Nanobody Design Against a Bacteroidota UPF0102 Protein

The nanobody covers a surface of strand, helices and loops on the UPF0102 protein SAMN05216323_106718 from Bacteroidota. All structures and outcomes here are computed, so each ranking reflects a predicted interface and no measured affinity.

Target, possibly one domain of the protein: MDARFELGKVGEAKALEFLVANHFEILETNWLHGHKELDIVARKDGLIHVVEVKTRASAYHEEPKEAVNRRKQKNIVEAADAFIVKHKLLEEVQFDIVSIVIEPVTGKMELEYIPDAFYPGL

Starting nanobody: QVQLQESGGGLVQAGGSLRLSCAASEHIDDSYTLGWFRQAPGKEREFVAAILLIVDATYYADSVKGRFTISRDNAKRTQYLQMSSLKPEDTAVYYCAAGGRVSFPSRPESYDYWGQGTQVTVSS

Modelled complex:
């Protein structure tokens, strides 16, 4: 089994657990539009939350935020627009990040929720 | 291929309780969503309850919140719908369902496997 695949799967389950515990209604997971993917789509307080889950094995080094920033954001926004149209959703959309760091020896997980992490350019 | 079979339906007086069971022919792993739907004569199938197994999150139709509880028993490959404070409006054929992923749990299109249904009749 690919260790990166297992790590991502564990991180997504932890993110779902967090969202449910905070009273989000889960609408969709791992939604594919072409080769783009929405990790989690949820609803809370009259908003649709498109939640990107980032999982890594250590907090030693963080990737530069700008390297993920523009291109990744554009892809997420495009997929979210398609999702909204397909399901005829009327709520405003907020883009959030759940960041999870897993200690490989202990299995201890640290979760950070970053609401409203980016805006669509339009 | 998963086969589902409901049991536990019957006739009950208003205010009473019933527990419906849904047995699966094989193990259903935690990636599944389990659901209950119901259909009264001449009406479309309507959502009752769902459980997202990966996080044990439950969702209910507004008409049954506080009265019905969905659960599952991993050891017996069985899911349950506990119904209490039953009303004549709850009279319907009840169906259990299972879907291989989380996708709009209140929509019947999201479910791959369905039981044959069990009749629940609530008298005044």
């Amino acid at each position: 089994m690919d260790a990166r695949f297992e790590l991502g799967k564990v991180g997504e389950a932890k993110a779902l657990e967090f969202l449910v515990a905070n009273h989000f209604e889960i609408l969709e997971t791992n939604w594919l539009h072409g080769h783009k993917e929405l990790d989690i789509v949820a609803r809370k307080d009259g908003l649709i939350h498109v939640v990107e889950v980032k999982t890594r094995a250590s907090a030693y080094h963080e990737e530069p935020k700008e390297a993920v920033n523009r291109r990744k954001q554009k892809n997420i926004v495009e997929a979210a627009d398609a999702f909204i149209v397909k399901h005829k959703l009327l709520e405003e959309v907020q883009f959030d990040i759940v960041s999870i760091v897993i200690e490989p020896v202990t299995g201890k997980m640290e979760l950070e929720y970053i609401p409203d992490a980016f805006y669509p350019g339009l | 291929q998963v086969q589902l079979q409901e049991s536990g339906g019957g006739l009950v007086q208003a205010g009473g309780s019933l527990r419906l069971s849904c047995a699966a022919s094989e193990h259903i792993d935690d990636s599944y969503t389990l659901g209950w739907f119901r259909q009264a004569p001449g009406k479309e199938r309507e959502f009752v309850a769902a459980i997202l197994l990966i996080v044990d999150a439950t969702y209910y139709a507004d008409s049954v919140k506080g009265r019905f509880t969905i659960s599952r028993d991993n050891a017996k490959r069985t899911q349950y719908l506990q119904m209490s404070s039953l009303k004549p409006e709850d009279t319907a054929v009840y169906y259990c369902a299972a879907g291989g992923r989380v996708s709009f749990p209140s929509r019947p299109e999201s479910y791959d496997y369905w039981g044959q249904g069990t009749q629940v009749t609530v008298s005044s």

Numbering is sequential along each chain, with no antibody scheme. Every edit is in the binder and is made to the best design so far.

1. Q: What do Y59S in CDR2 and P105M in CDR3 do together? A: The design ranks far lower than the start. The binder's Tyr59 originally packs against target Glu25 and hydrogen-bonds to the Ile26 backbone, while its Pro105 only grazes Ile26. The variant has no reliable pose. Serine's short reach or the loss of proline's rigidity could be responsible.

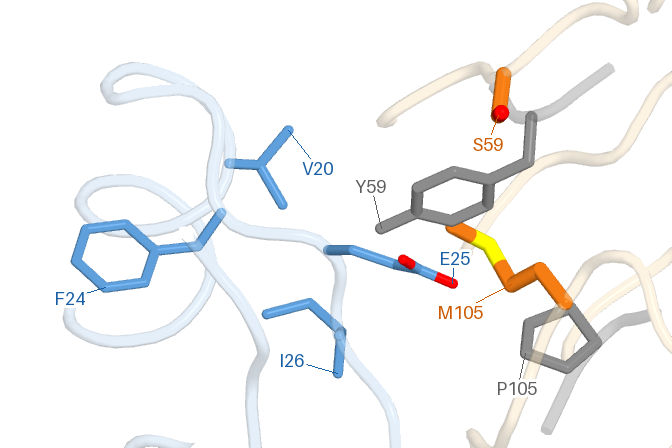
Y59S and P105M near target Glu25 and Ile26, with old side chains gray, new ones orange and target residues blue. In every panel, a dashed line is a polar contact in that particular model; the discussion ignores those that don't recur across predictions.

2. Q: How does I54L in CDR2 fare? A: Predicted binding is about the same, and the starting design stays. Ile54 touches target Ala13 and Leu16, whereas leucine touches only Ala13, suggesting that this contact with Leu16 matters little.

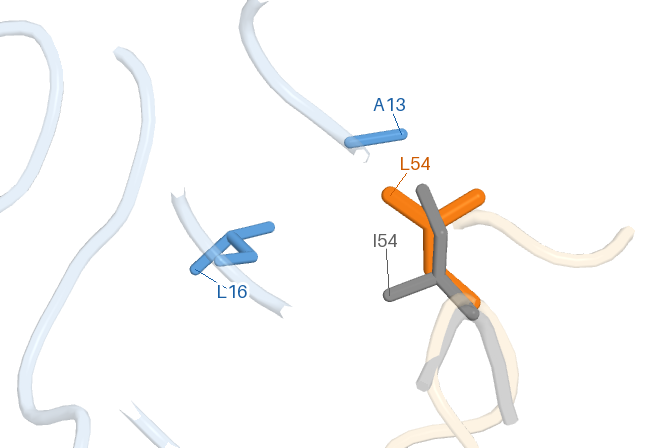
I54L beside target Ala13 and Leu16.

3. Q: What follows from F104M in CDR3? A: Predicted binding is stronger, making this the best design so far. Like phenylalanine, methionine forms a backbone-to-backbone hydrogen bond with target Leu27 and packs against Leu27, Phe83 and His87. The gains lie elsewhere: the binder's Val55 reaches target Val20, Pro105 meets Leu27, and Arg107 bonds to the His87 backbone. A flexible side chain may let the binder settle closer.

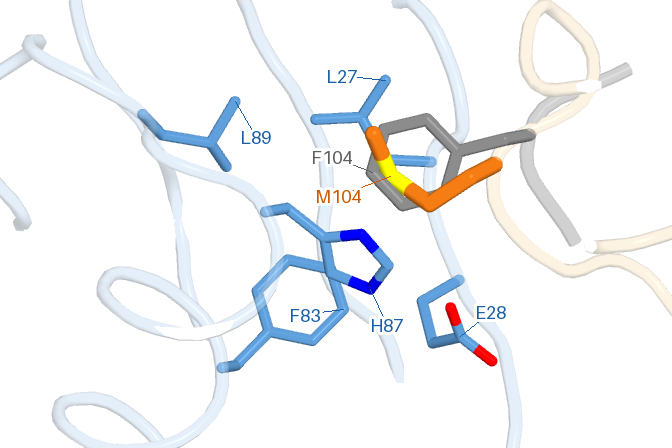
F104M among target Leu27, Phe83 and His87.

4. Q: What is the effect of S103T in CDR3? A: It is predicted to impair binding severely. Ser103 hydrogen-bonds to target Glu28, but with threonine no dependable pose emerges. The hydroxyl is still present, so the added methyl may crowd the site or strain the loop.

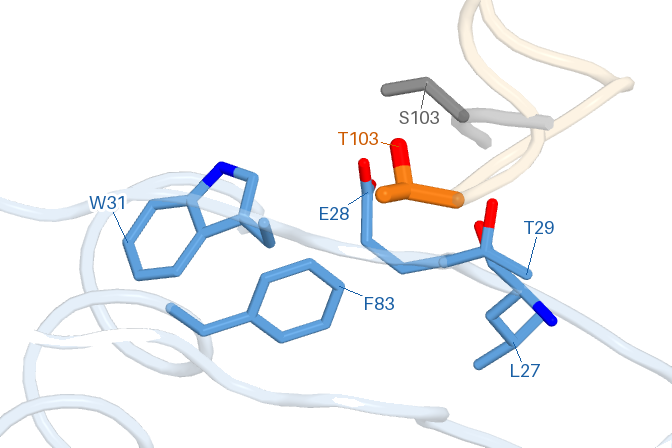
S103T laid onto the earlier design's pose, near target Leu27, Glu28 and Thr29.

5. Q: How do R101G and V102I in CDR3 compare? A: The design ranks higher, and both edits join F104M. Glycine gives up Arg101's salt bridge to target Glu28 and its hydrogen bond to the Thr29 backbone. Ile102 keeps valine's packing and backbone pairing with Thr29 and also reaches Ile26. Extra hydrophobic contact or a freer loop may outweigh the lost bonds, but neither edit is tested alone.

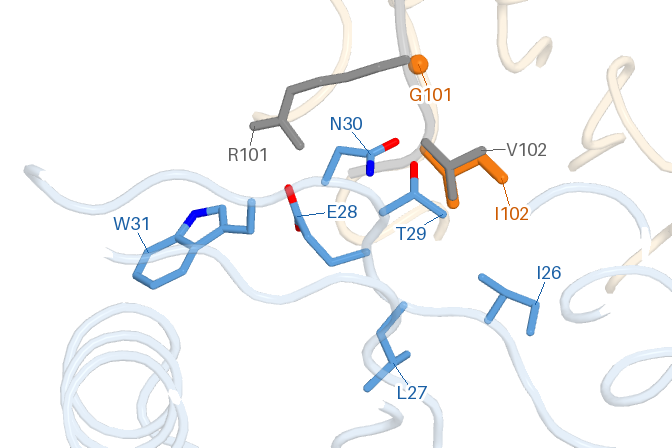
R101G and V102I beside target Ile26, Glu28 and Thr29.

6. Q: What happens with S103R and M104W in CDR3? A: Predicted binding is much weaker. Arg103 rests against target Glu28 without serine's hydrogen bond. Trp104 keeps methionine's contacts, adds packing on Phe83 and Leu89, and hydrogen-bonds to His87. However, the binder's Pro105 leaves Leu27, and its Arg107 bonds to the side chain of His87 instead of the backbone. The added bulk may displace the loop.

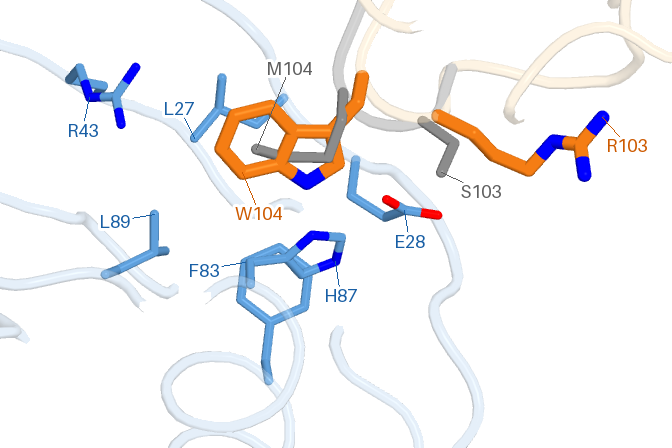
S103R and M104W near target Glu28, Phe83, His87 and Leu89.

7. Q: Where does Y59Q in CDR2 rank? A: It ranks lower. Glutamine preserves the hydrogen bond to the backbone of target Ile26 but loses the packing on Glu25, which suggests that tyrosine's ring contributes alongside its hydroxyl.

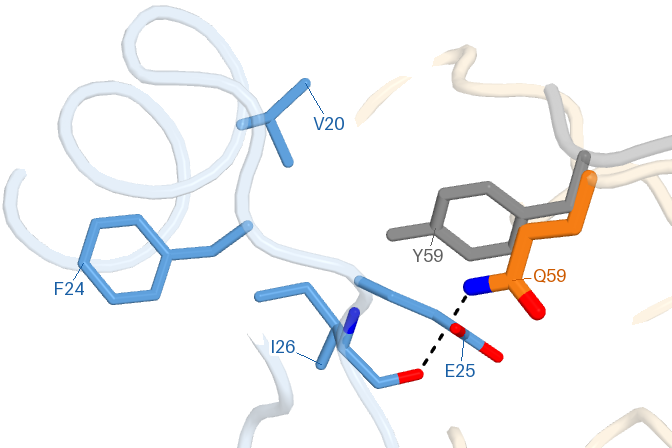
Y59Q beside target Glu25 and Ile26.

8. Q: What comes of pairing Y59L in CDR2 with S103G in CDR3? A: The design ranks far lower. The binder adopts a different pose, with Leu59 against target Ile26 and Leu27 and the Gly103 backbone bonded to Thr29 and Asn30. Both edits remove hydroxyls, whose bonds to Ile26 and Glu28 may have helped set the earlier orientation.

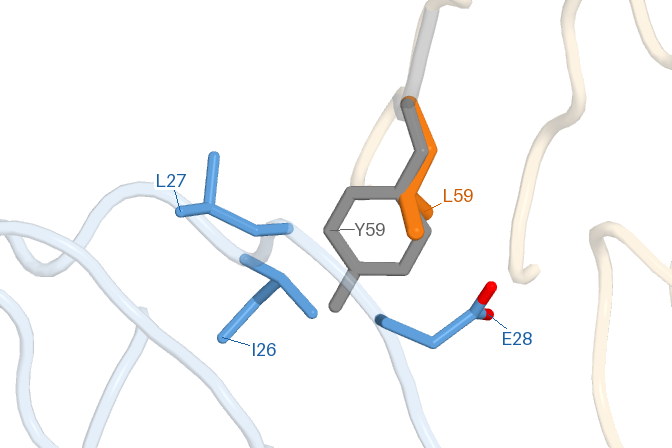
Y59L near target Ile26 and Leu27, with the old binder laid onto the new pose.

9. Q: And Y59L alone? A: Predicted binding is far weaker, with no trustworthy pose. Leucine offers neither a hydrogen bond to the backbone of target Ile26 nor a flat ring for Glu25. Since glutamine costs less, the polar group appears important.

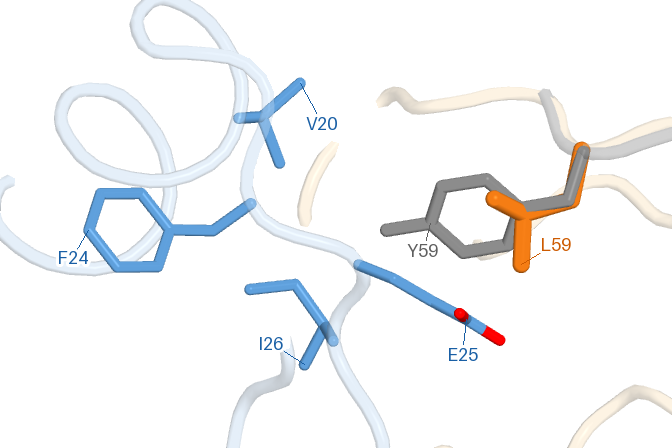
Y59L laid onto the earlier design's pose, near target Glu25 and Ile26.

10. Q: What does I102H do in CDR3? A: This edit is predicted to impair binding greatly. Ile102 packs against target Ile26 and Thr29 and pairs with the Thr29 backbone, while the histidine variant cannot be placed with confidence. A polar ring probably fits poorly where branched, nonpolar valine and isoleucine both sit.

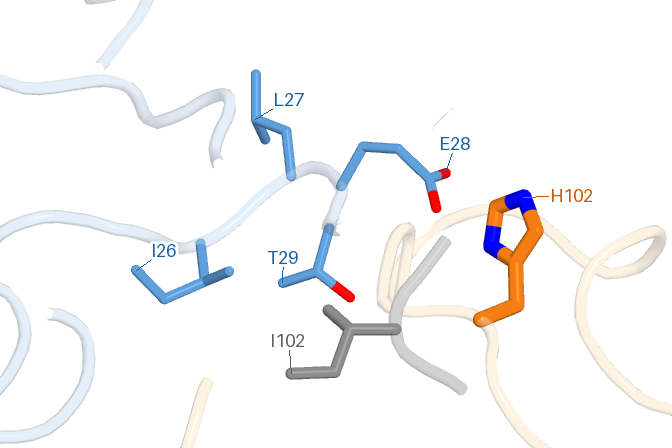
I102H near target Ile26 and Thr29.

11. Q: How do L52I in CDR2 and R107K in CDR3 fare? A: Together they rank lower. Leu52 packs on target Ile26, which isoleucine only brushes. Arg107 lies against His87 and bonds to its backbone, whereas lysine hardly reaches it. Both swaps preserve chemical class, so shape and reach seem to matter, though either could explain the drop.

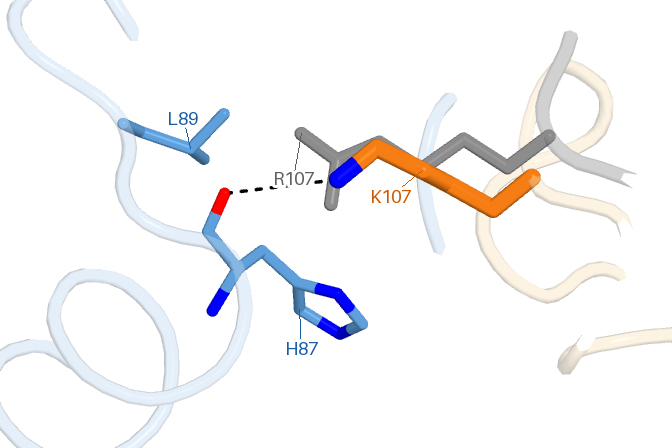
R107K near target His87 and Leu89.

12. Q: What results from V55E in CDR2 with R107Q in CDR3? A: The design ranks much lower. Its pose is too uncertain to assign contacts. Glutamate puts a charge where Val55 meets hydrophobic target Leu16 and Val20, close to acidic Glu17, and glutamine shortens the side chain that holds His87. Either change could contribute.

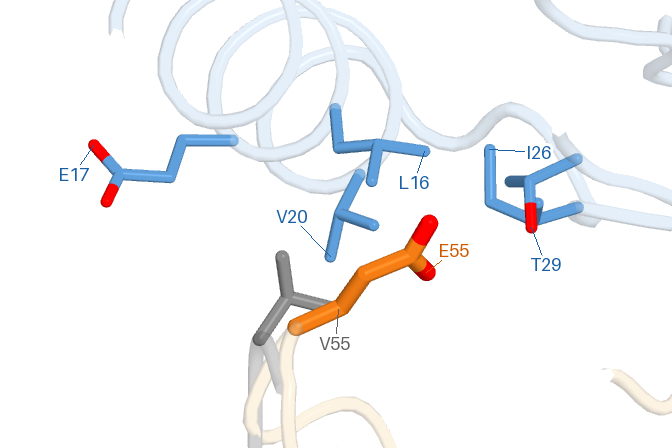
V55E laid onto the earlier design's pose, near target Leu16, Glu17 and Val20.

13. Q: What about M104A and P105L in CDR3? A: Predicted binding weakens sharply, and no credible pose is found. Met104 and Pro105 both pack on target Leu27, with Met104 also touching His87. Alanine may leave a gap and leucine may loosen the loop, but their effects cannot be separated.

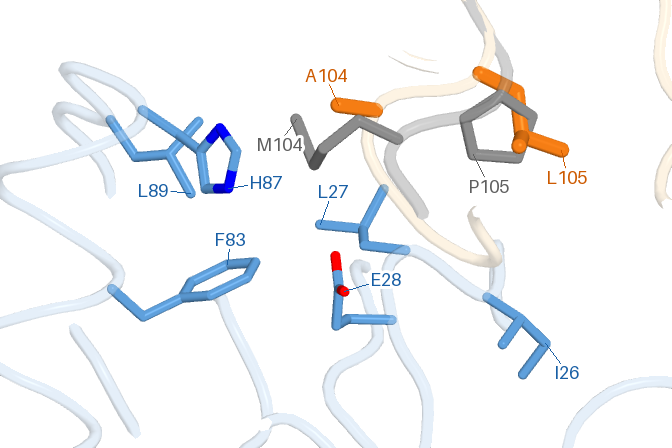
M104A and P105L laid onto the earlier design's pose, near target Leu27 and His87.

14. Q: How does S106R in CDR3 compare? A: It is predicted to improve binding and is carried forward. Ser106 has no lasting contact with the target, whereas arginine forms a salt bridge with Glu25. Its length and positive charge plausibly suit this acidic residue.

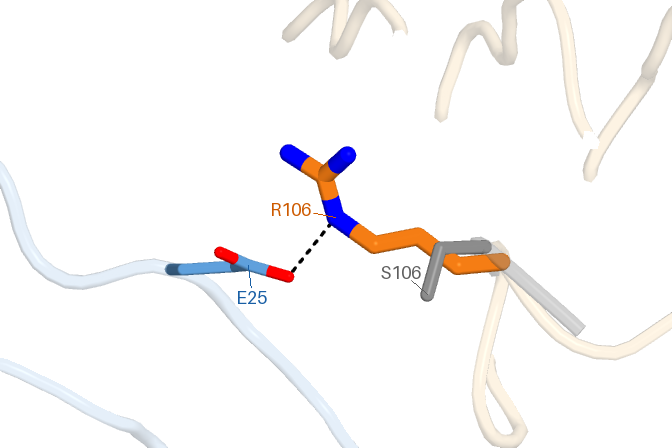
S106R beside target Glu25.

15. Q: What do M104L and P105L do in CDR3? A: The design ranks far lower. Leu104 still touches target Leu27 and His87 but loses Phe83 and the backbone bond to Leu27, while Leu105 moves from Leu27 to Glu25. The binder's Ile102 loses its backbone pairing with Thr29, and its Tyr59 bonds to the backbone of Phe24 instead of Ile26. The loop seems to slip along the target strand, though neither edit can be singled out.

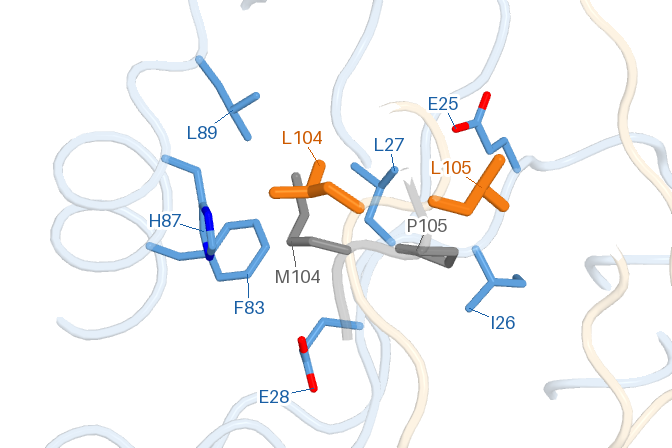
M104L and P105L near target Glu25, Leu27, Phe83 and His87.

The overall best is design 14, carrying R101G, V102I, F104M and S106R. It ranks far higher than the start, and its interface is predicted with confidence.

Final nanobody: QVQLQESGGGLVQAGGSLRLSCAASEHIDDSYTLGWFRQAPGKEREFVAAILLIVDATYYADSVKGRFTISRDNAKRTQYLQMSSLKPEDTAVYYCAAGGGISMPRRPESYDYWGQGTQVTVSS

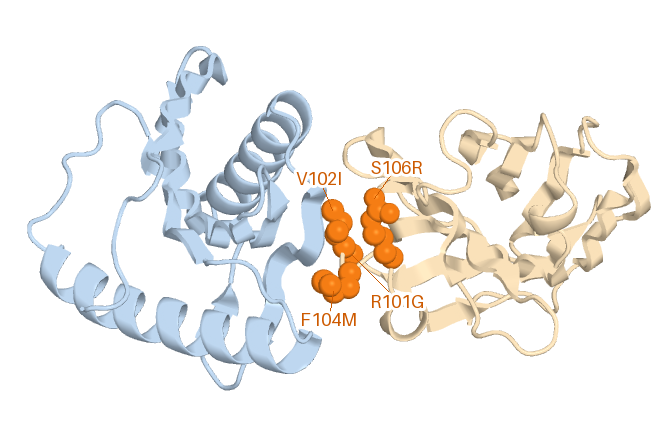
The whole final complex, with the target pale blue, the binder pale orange and side chains that differ from the start as orange spheres.

The predictions favor a CDR3 whose backbone pairs with target Leu27 and Thr29 through binder positions 104 and 102. They favor a branched hydrophobe at 102, small polar serine at 103 for Glu28, and flexible methionine at 104 against Leu27, Phe83 and His87. Arginine at 106 complements Glu25, while the salt bridge from 101 is dispensable, at least alongside V102I. Pro105 and Arg107 seem worth keeping, although they are only changed together with other positions.

In CDR2, the predictions favor tyrosine at 59, supplying both a ring for target Glu25 and a hydrogen bond to the Ile26 backbone. The binder's nonpolar Leu52, Val55 and Ala57 cover target Ile26, Leu16 and Val20, and position 54 tolerates leucine. The predictions argue against threonine at 103, histidine at 102 and glutamine or leucine at 59. On the weaker evidence of paired edits, they also discourage a negative charge at 55 and alanine, leucine or tryptophan at 104.